Student: The target is a secreted protein from Actinomycetes.

Target sequence: MTRLVNLAPVGRSGQPARGWTVDGHDDDPDAPIDCGDTSRADPSPAAVSGDIYYCSPSAAGADACWPTPQARRMLCLRDPYSATLAALTAQSLVARVSPPRNPVPLGLDLANGDRCRLRDGGAWGSPQNHPDYVGYYSCGPRDIVWAPQNSPTGGIDRTSRRWTVLVGDVTGPLATVPVTTADFVATAP

Starting nanobody sequence: QVQLQESGGGLVQAGGSLRLSCAVSGSTLDDYVVGWYRQAPGKQREFVASIWSGGFTDYRDSVKGRFTISRDNAKNTVYLQMNSLKPEDTAVYYCNALRFITRDTEEEYDYWGQGTQVTVSS

The predicted pose of the binder on its target:
Amino acid sequence: MTRLVNLAPVGRSGQPARGWTVDGHDDDPDAPIDCGDTSRADPSPAAVSGDIYYCSPSAAGADACWPTPQARRMLCLRDPYSATLAALTAQSLVARVSPPRNPVPLGLDLANGDRCRLRDGGAWGSPQNHPDYVGYYSCGPRDIVWAPQNSPTGGIDRTSRRWTVLVGDVTGPLATVPVTTADFVATAP
Amino acid sequence: QVQLQESGGGLVQAGGSLRLSCAVSGSTLDDYVVGWYRQAPGKQREFVASIWSGGFTDYRDSVKGRFTISRDNAKNTVYLQMNSLKPEDTAVYYCNALRFITRDTEEEYDYWGQGTQVTVSS
Repeated sequence: MTRLVNLAPVGRSGQPARGWTVDGHDDDPDAPIDCGDTSRADPSPAAVSGDIYYCSPSAAGADACWPTPQARRMLCLRDPYSATLAALTAQSLVARVSPPRNPVPLGLDLANGDRCRLRDGGAWGSPQNHPDYVGYYSCGPRDIVWAPQNSPTGGIDRTSRRWTVLVGDVTGPLATVPVTTADFVATAP
Repeated sequence: QVQLQESGGGLVQAGGSLRLSCAVSGSTLDDYVVGWYRQAPGKQREFVASIWSGGFTDYRDSVKGRFTISRDNAKNTVYLQMNSLKPEDTAVYYCNALRFITRDTEEEYDYWGQGTQVTVSS
């Protein structure tokens, strides 16, 4: 059965939760991340709590960032499988956001031992024999979760308690693989 | 202790309607994905519909357009409105509540009701 996990690395006051490390090494105030502004901001696609933000650009951005009490300072989770938050400078203060109505996981543990990460801005082409498929998750050096474009579930088949994904590289056959754990993001109590 | 109580099952003629209810006690619905599953004799339990706290709903293809899942947070209850019922919808219907957990949890997170029988006669 697929387990639903909330990664909650940051609390309501903007402080990191116990066990989380903050790393400021990648912060570049001269190239701040874009989390929106006071008129408009987008929630993290993986959020199940309000005020968790999607921040770009692709090289510096993150699919899940939490505001802190310091203006424009964000704590971002770039890797659902690490206990490290990146402290980054945002371009602007941001409007309040509600979580998406249809959140998709940030990370997936698969029954085959793979760990998959939501691919912000990634383009892998299409797999052999499926020219209409696009990639949703990176599961290793070559393996990708594939599904038709505009999947409302991030390429995950959720028609059973044991969620499945279609996985393979662009040249190989695709296999249906169960999801053992799906990681979403929330704010710590 | 989280507990789920189904009700609203029964016998109905083909083309008829039923509304199933799943009352949740011991917690609020905020941290749960609530769903309906069904099991006919000799078959595996299958997904019917689910609803997330943010309002997202998902359906098995064979019930899409006929069944509607909804929630009433004030009553801590999830409903399955079943319209245009067919004999193949005959099953025991189970409510399920799946709690979001932390990675290292040792607590229970997957709760099932006792089931309610739905029988659709031709």

Tutor: Every structure and binding outcome discussed here is a computed prediction rather than a measurement.

Student: Numbering the nanobody sequentially, what does p.Asp110Ser do? This CDR3 aspartate forms a salt bridge with the target's Arg161.

Tutor: The candidate is predicted to bind more weakly than the parent sequence, and it has no reliable placement on the target. Serine is short and neutral, so the lost charge pairing is the likely cause.

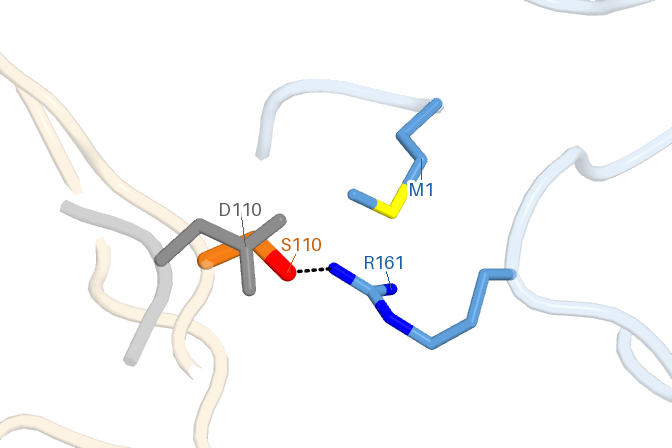
The p.Asp110Ser mutation near target Met1 and Arg161, with the old side chain gray, the new one orange and target residues blue. The close-ups each come from a single predicted structure, whose polar contacts are dashed; the text goes by what most predictions agree on, which may be fewer bonds.

Student: How about p.Gly54Ala with p.Phe100Trp? Gly54 in CDR2 grazes the target's Arg101, while Phe100 in CDR3 nestles against its Leu4, Asn6, Val48 and Phe184.

Tutor: This is expected to be a much weaker binder, with an uncertain binding position. Tryptophan may crowd that largely hydrophobic patch, or alanine may strain a backbone shape that glycine allows. Their effects cannot be separated.

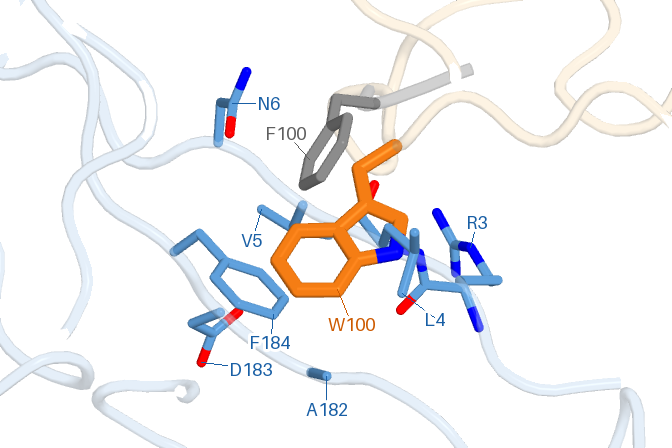
The p.Phe100Trp mutation, overlaid on the parent's pose, beside target Leu4, Asn6 and Phe184.

Student: And p.Phe100Tyr alone, at that same patch?

Tutor: Weaker binding is predicted, and no dependable arrangement emerges. Tyrosine adds only a hydroxyl, but that group may lack room or a hydrogen-bond partner there.

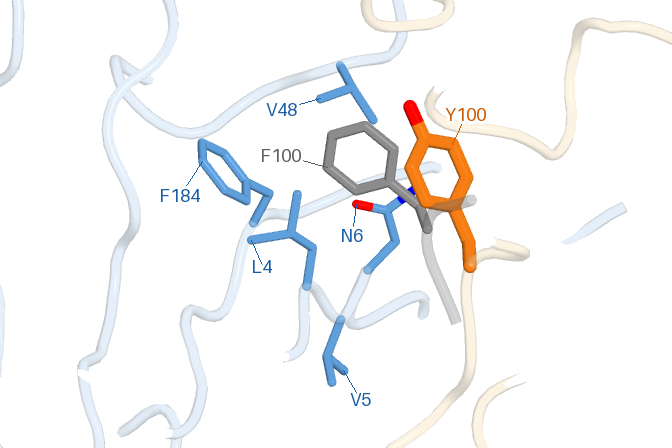
The p.Phe100Tyr mutation among target Leu4, Asn6, Val48 and Phe184.

Student: Tyr109 in CDR3 lies against the target's Arg3. What happens with p.Tyr109Arg?

Tutor: The candidate is predicted to bind far more weakly, and its position is unresolved. An aromatic ring can lie comfortably along an arginine, whereas another positive charge probably repels it.

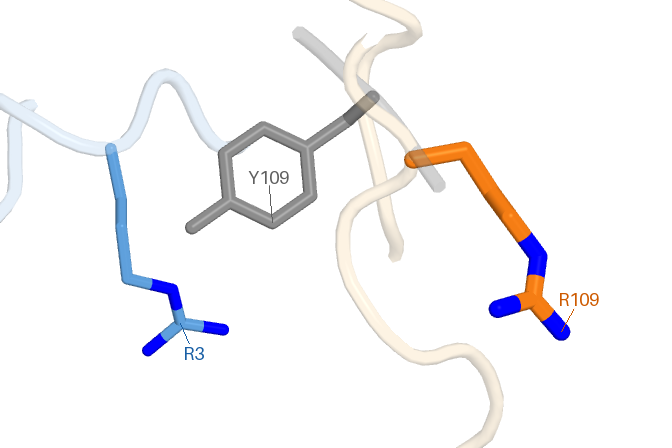
The p.Tyr109Arg mutation beside target Arg3.

Student: What about p.Phe56Tyr in CDR2, where the ring touches the target's Arg101 and Asn102?

Tutor: It is expected to be a stronger binder and becomes the parent sequence. Tyr56 rests against Asn102, and the binder's Asp58 gains a salt bridge with the target's Arg158. The hydroxyl may suit these polar surroundings and let the loop settle a little differently.

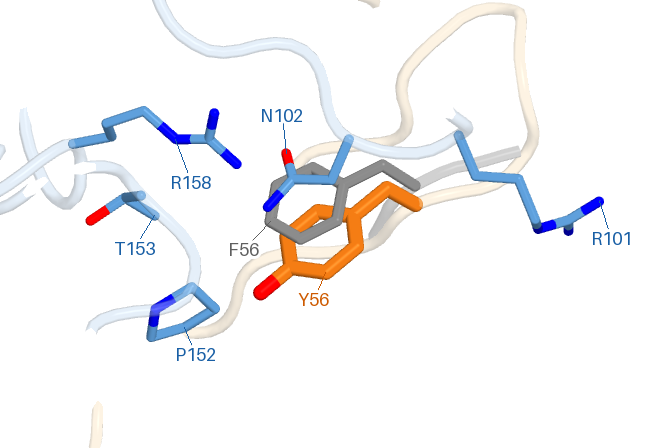
The p.Phe56Tyr mutation near target Arg101, Asn102 and Arg158.

Student: Ile101 in CDR3 touches the target's Arg3 and Val5, and forms backbone-to-backbone hydrogen bonds with its Leu4 and Asn6. How does p.Ile101Phe fare?

Tutor: Predicted binding is much weaker, with no trustworthy model of the complex. Those hydrogen bonds pair CDR3 with a target strand. Branched isoleucine suits that extended shape, and a bulky ring may push the backbones apart.

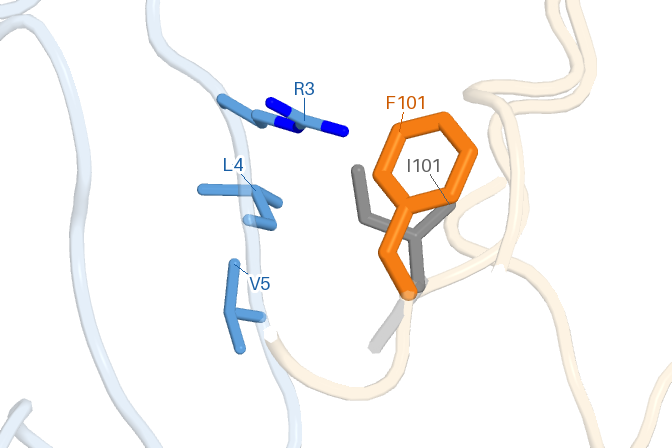
The p.Ile101Phe mutation alongside target Arg3, Leu4 and Val5.

Student: What does p.Asp58Tyr do, at the CDR2 residue now paired with the target's Arg158?

Tutor: That candidate is expected to be a weaker binder. Tyr58 lies against the target's Thr153 and Arg158, but the salt bridge is gone. The ring's contacts apparently do not make up for the charge.

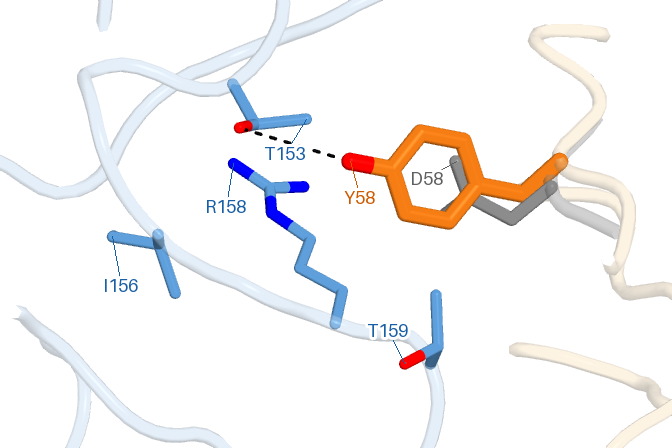
The p.Asp58Tyr mutation near target Thr153 and Arg158.

Student: And p.Tyr56Gln, replacing the ring that rests on the target's Asn102?

Tutor: It is predicted to bind more weakly, even though Gln56 reaches the target's Arg101, Asn102 and Pro103. Touching more residues need not mean a better fit. Polarity alone seems insufficient here, and a rigid, flat ring may matter too.

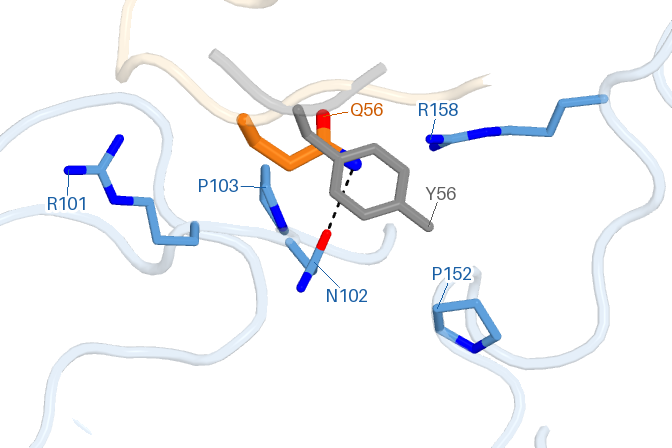
The p.Tyr56Gln mutation near target Arg101, Asn102 and Pro103.

Student: Arg99 in CDR3 only brushes the target's Leu4. What comes of p.Arg99Leu?

Tutor: A much weaker binder is expected. Leu99 brushes Leu4 just as lightly, so the contacts do not explain the result. The arginine might help shape the nanobody's own loop.

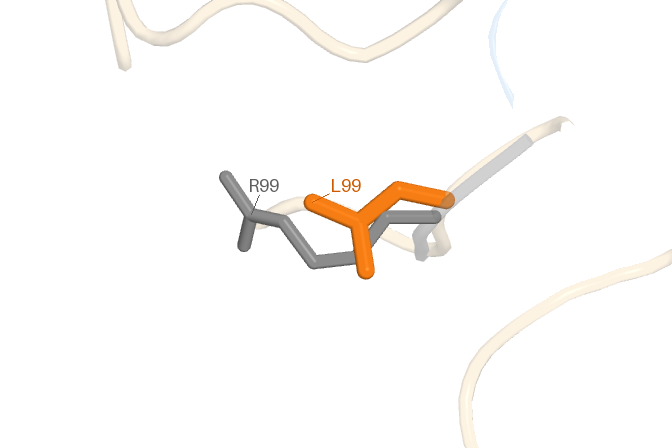
The p.Arg99Leu mutation, with no target residue close enough to be drawn.

Student: Trp52 in CDR2 sits against the target's Pro103, Arg158, Trp163 and Phe184. What about p.Trp52His?

Tutor: This candidate is predicted to bind far more weakly and cannot be placed with confidence. Histidine is smaller and more polar, so it probably cannot cover the hydrophobic surface that tryptophan's double ring spans.

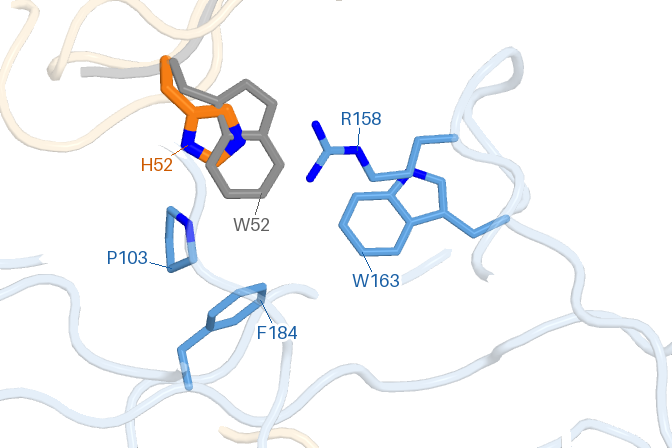
The p.Trp52His mutation, overlaid on the parent's pose, among target Pro103, Arg158, Trp163 and Phe184.

Student: How does p.Phe100Leu fare against the target's Leu4, Asn6, Val48 and Phe184?

Tutor: The prediction is much weaker binding, again without a reliable pose. Leucine is hydrophobic but smaller and not flat. Together with the tyrosine result, this suggests that the patch favors both the shape and the nonpolar character of phenylalanine.

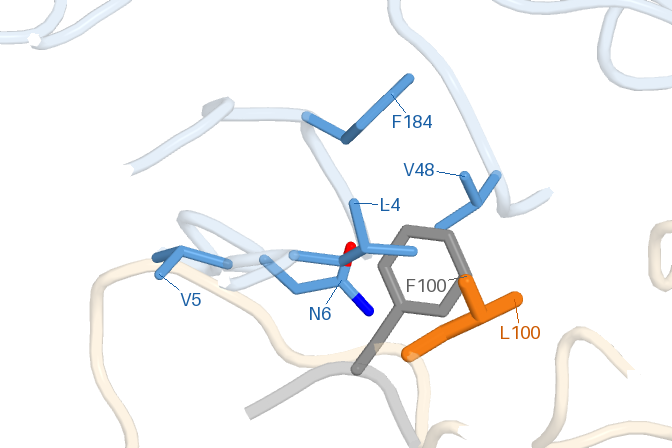
The p.Phe100Leu mutation, overlaid on the parent's pose, among target Leu4, Asn6, Val48 and Phe184.

Student: What happens with p.Tyr109Asp, where the tyrosine lies along the target's Arg3?

Tutor: It is predicted to bind much more tightly and becomes the parent sequence. Asp109 forms a salt bridge with Arg3. Charge offers a consistent explanation, since at this position the predictions favor negative aspartate over neutral tyrosine, and tyrosine over positive arginine.

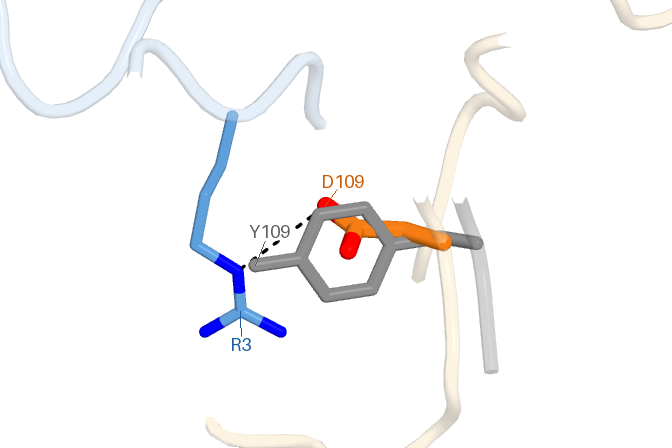
The p.Tyr109Asp mutation beside target Arg3.

Student: What about p.Tyr56Phe with p.Arg103Thr? Tyr56 touches the target's Arg101 and Asn102. Arg103 in CDR3 hydrogen-bonds to the backbone of the target's Pro80, leans on its Tyr81 and forms a salt bridge with its Asp183.

Tutor: Together they are expected to give a far weaker binder. Phe56 keeps only the Asn102 contact, and Thr103 merely grazes the target's Val5. Threonine lacks arginine's reach and charge, which plausibly matters, but phenylalanine was already the less favored ring at 56, so both mutations may contribute.

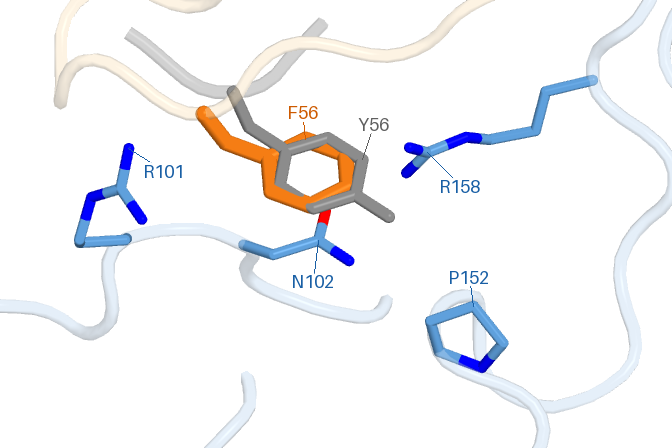
The p.Tyr56Phe mutation near target Arg101, Asn102 and Arg158.

Student: And p.Ser53Pro with p.Thr105Ser? Ser53 in CDR2 has no consistent target contact, while Thr105 in CDR3 makes a backbone hydrogen bond to the target's Arg3.

Tutor: Tighter binding is predicted, and both mutations enter the parent sequence. Pro53 still has no lasting contact, Ser105 keeps the hydrogen bond, and the binder's framework Tyr37 gains contact with the target's Ser160. Proline might stiffen CDR2, but the contacts say little about the cause, and neither mutation can be credited alone.

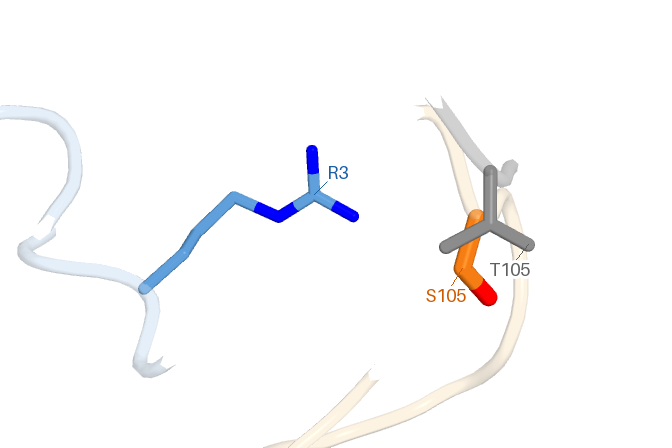
The p.Thr105Ser mutation beside target Arg3.

Student: Val33 in CDR1 now has only slight contact with the target's Leu4. What does p.Val33Arg do?

Tutor: The candidate is expected to be a weaker binder. Arg33 skims the target's Arg158 and Trp163, and the binder's Ile101 regains contact with the target's Val5. A long, positive side chain near Arg158 is probably unfavorable.

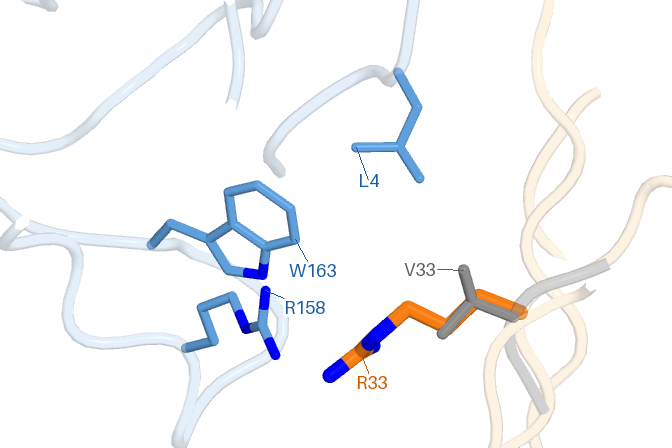
The p.Val33Arg mutation near target Leu4, Arg158 and Trp163.

Student: Which sequence comes out best overall?

Tutor: The one carrying p.Ser53Pro, p.Phe56Tyr, p.Thr105Ser and p.Tyr109Asp. It is predicted to bind much more tightly than the starting nanobody, with a confidently modelled interface.

Final sequence: QVQLQESGGGLVQAGGSLRLSCAVSGSTLDDYVVGWYRQAPGKQREFVASIWPGGYTDYRDSVKGRFTISRDNAKNTVYLQMNSLKPEDTAVYYCNALRFITRDSEEEDDYWGQGTQVTVSS

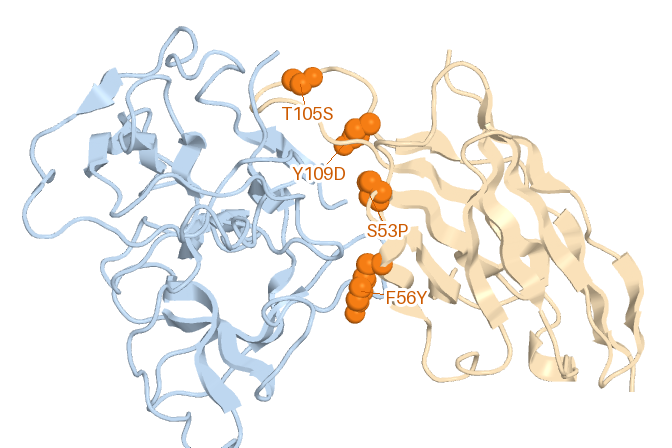
The final complex, with the target pale blue, the binder pale orange and side chains that differ from the start as orange spheres.

Student: So what does this target want from a binder?

Tutor: The predictions favor two aromatic anchors: the binder's Phe100 against the target's Leu4, Asn6, Val48 and Phe184, and its Trp52 against the target's Pro103, Arg158, Trp163 and Phe184. They also favor isoleucine at binder position 101, where the backbones pair, and tyrosine at 56, beside the target's Arg101 and Asn102.

Around these, the modelled interface rewards opposite charges. The binder's Asp58 and Asp110 meet the target's Arg158 and Arg161, and its Arg103 reaches the target's Asp183. Aspartate is also favored at binder position 109, although its salt bridge with the target's Arg3 is not among the final model's main contacts. The binder's Tyr37, Phe47 and Trp112 add framework contacts along the target loop from Thr159 to Arg161.

The predictions argue against placing positive charges near the target's arginines, removing salt bridges, altering the anchors or enlarging Ile101. They also favor keeping the binder's Arg99, even though it hardly meets the target.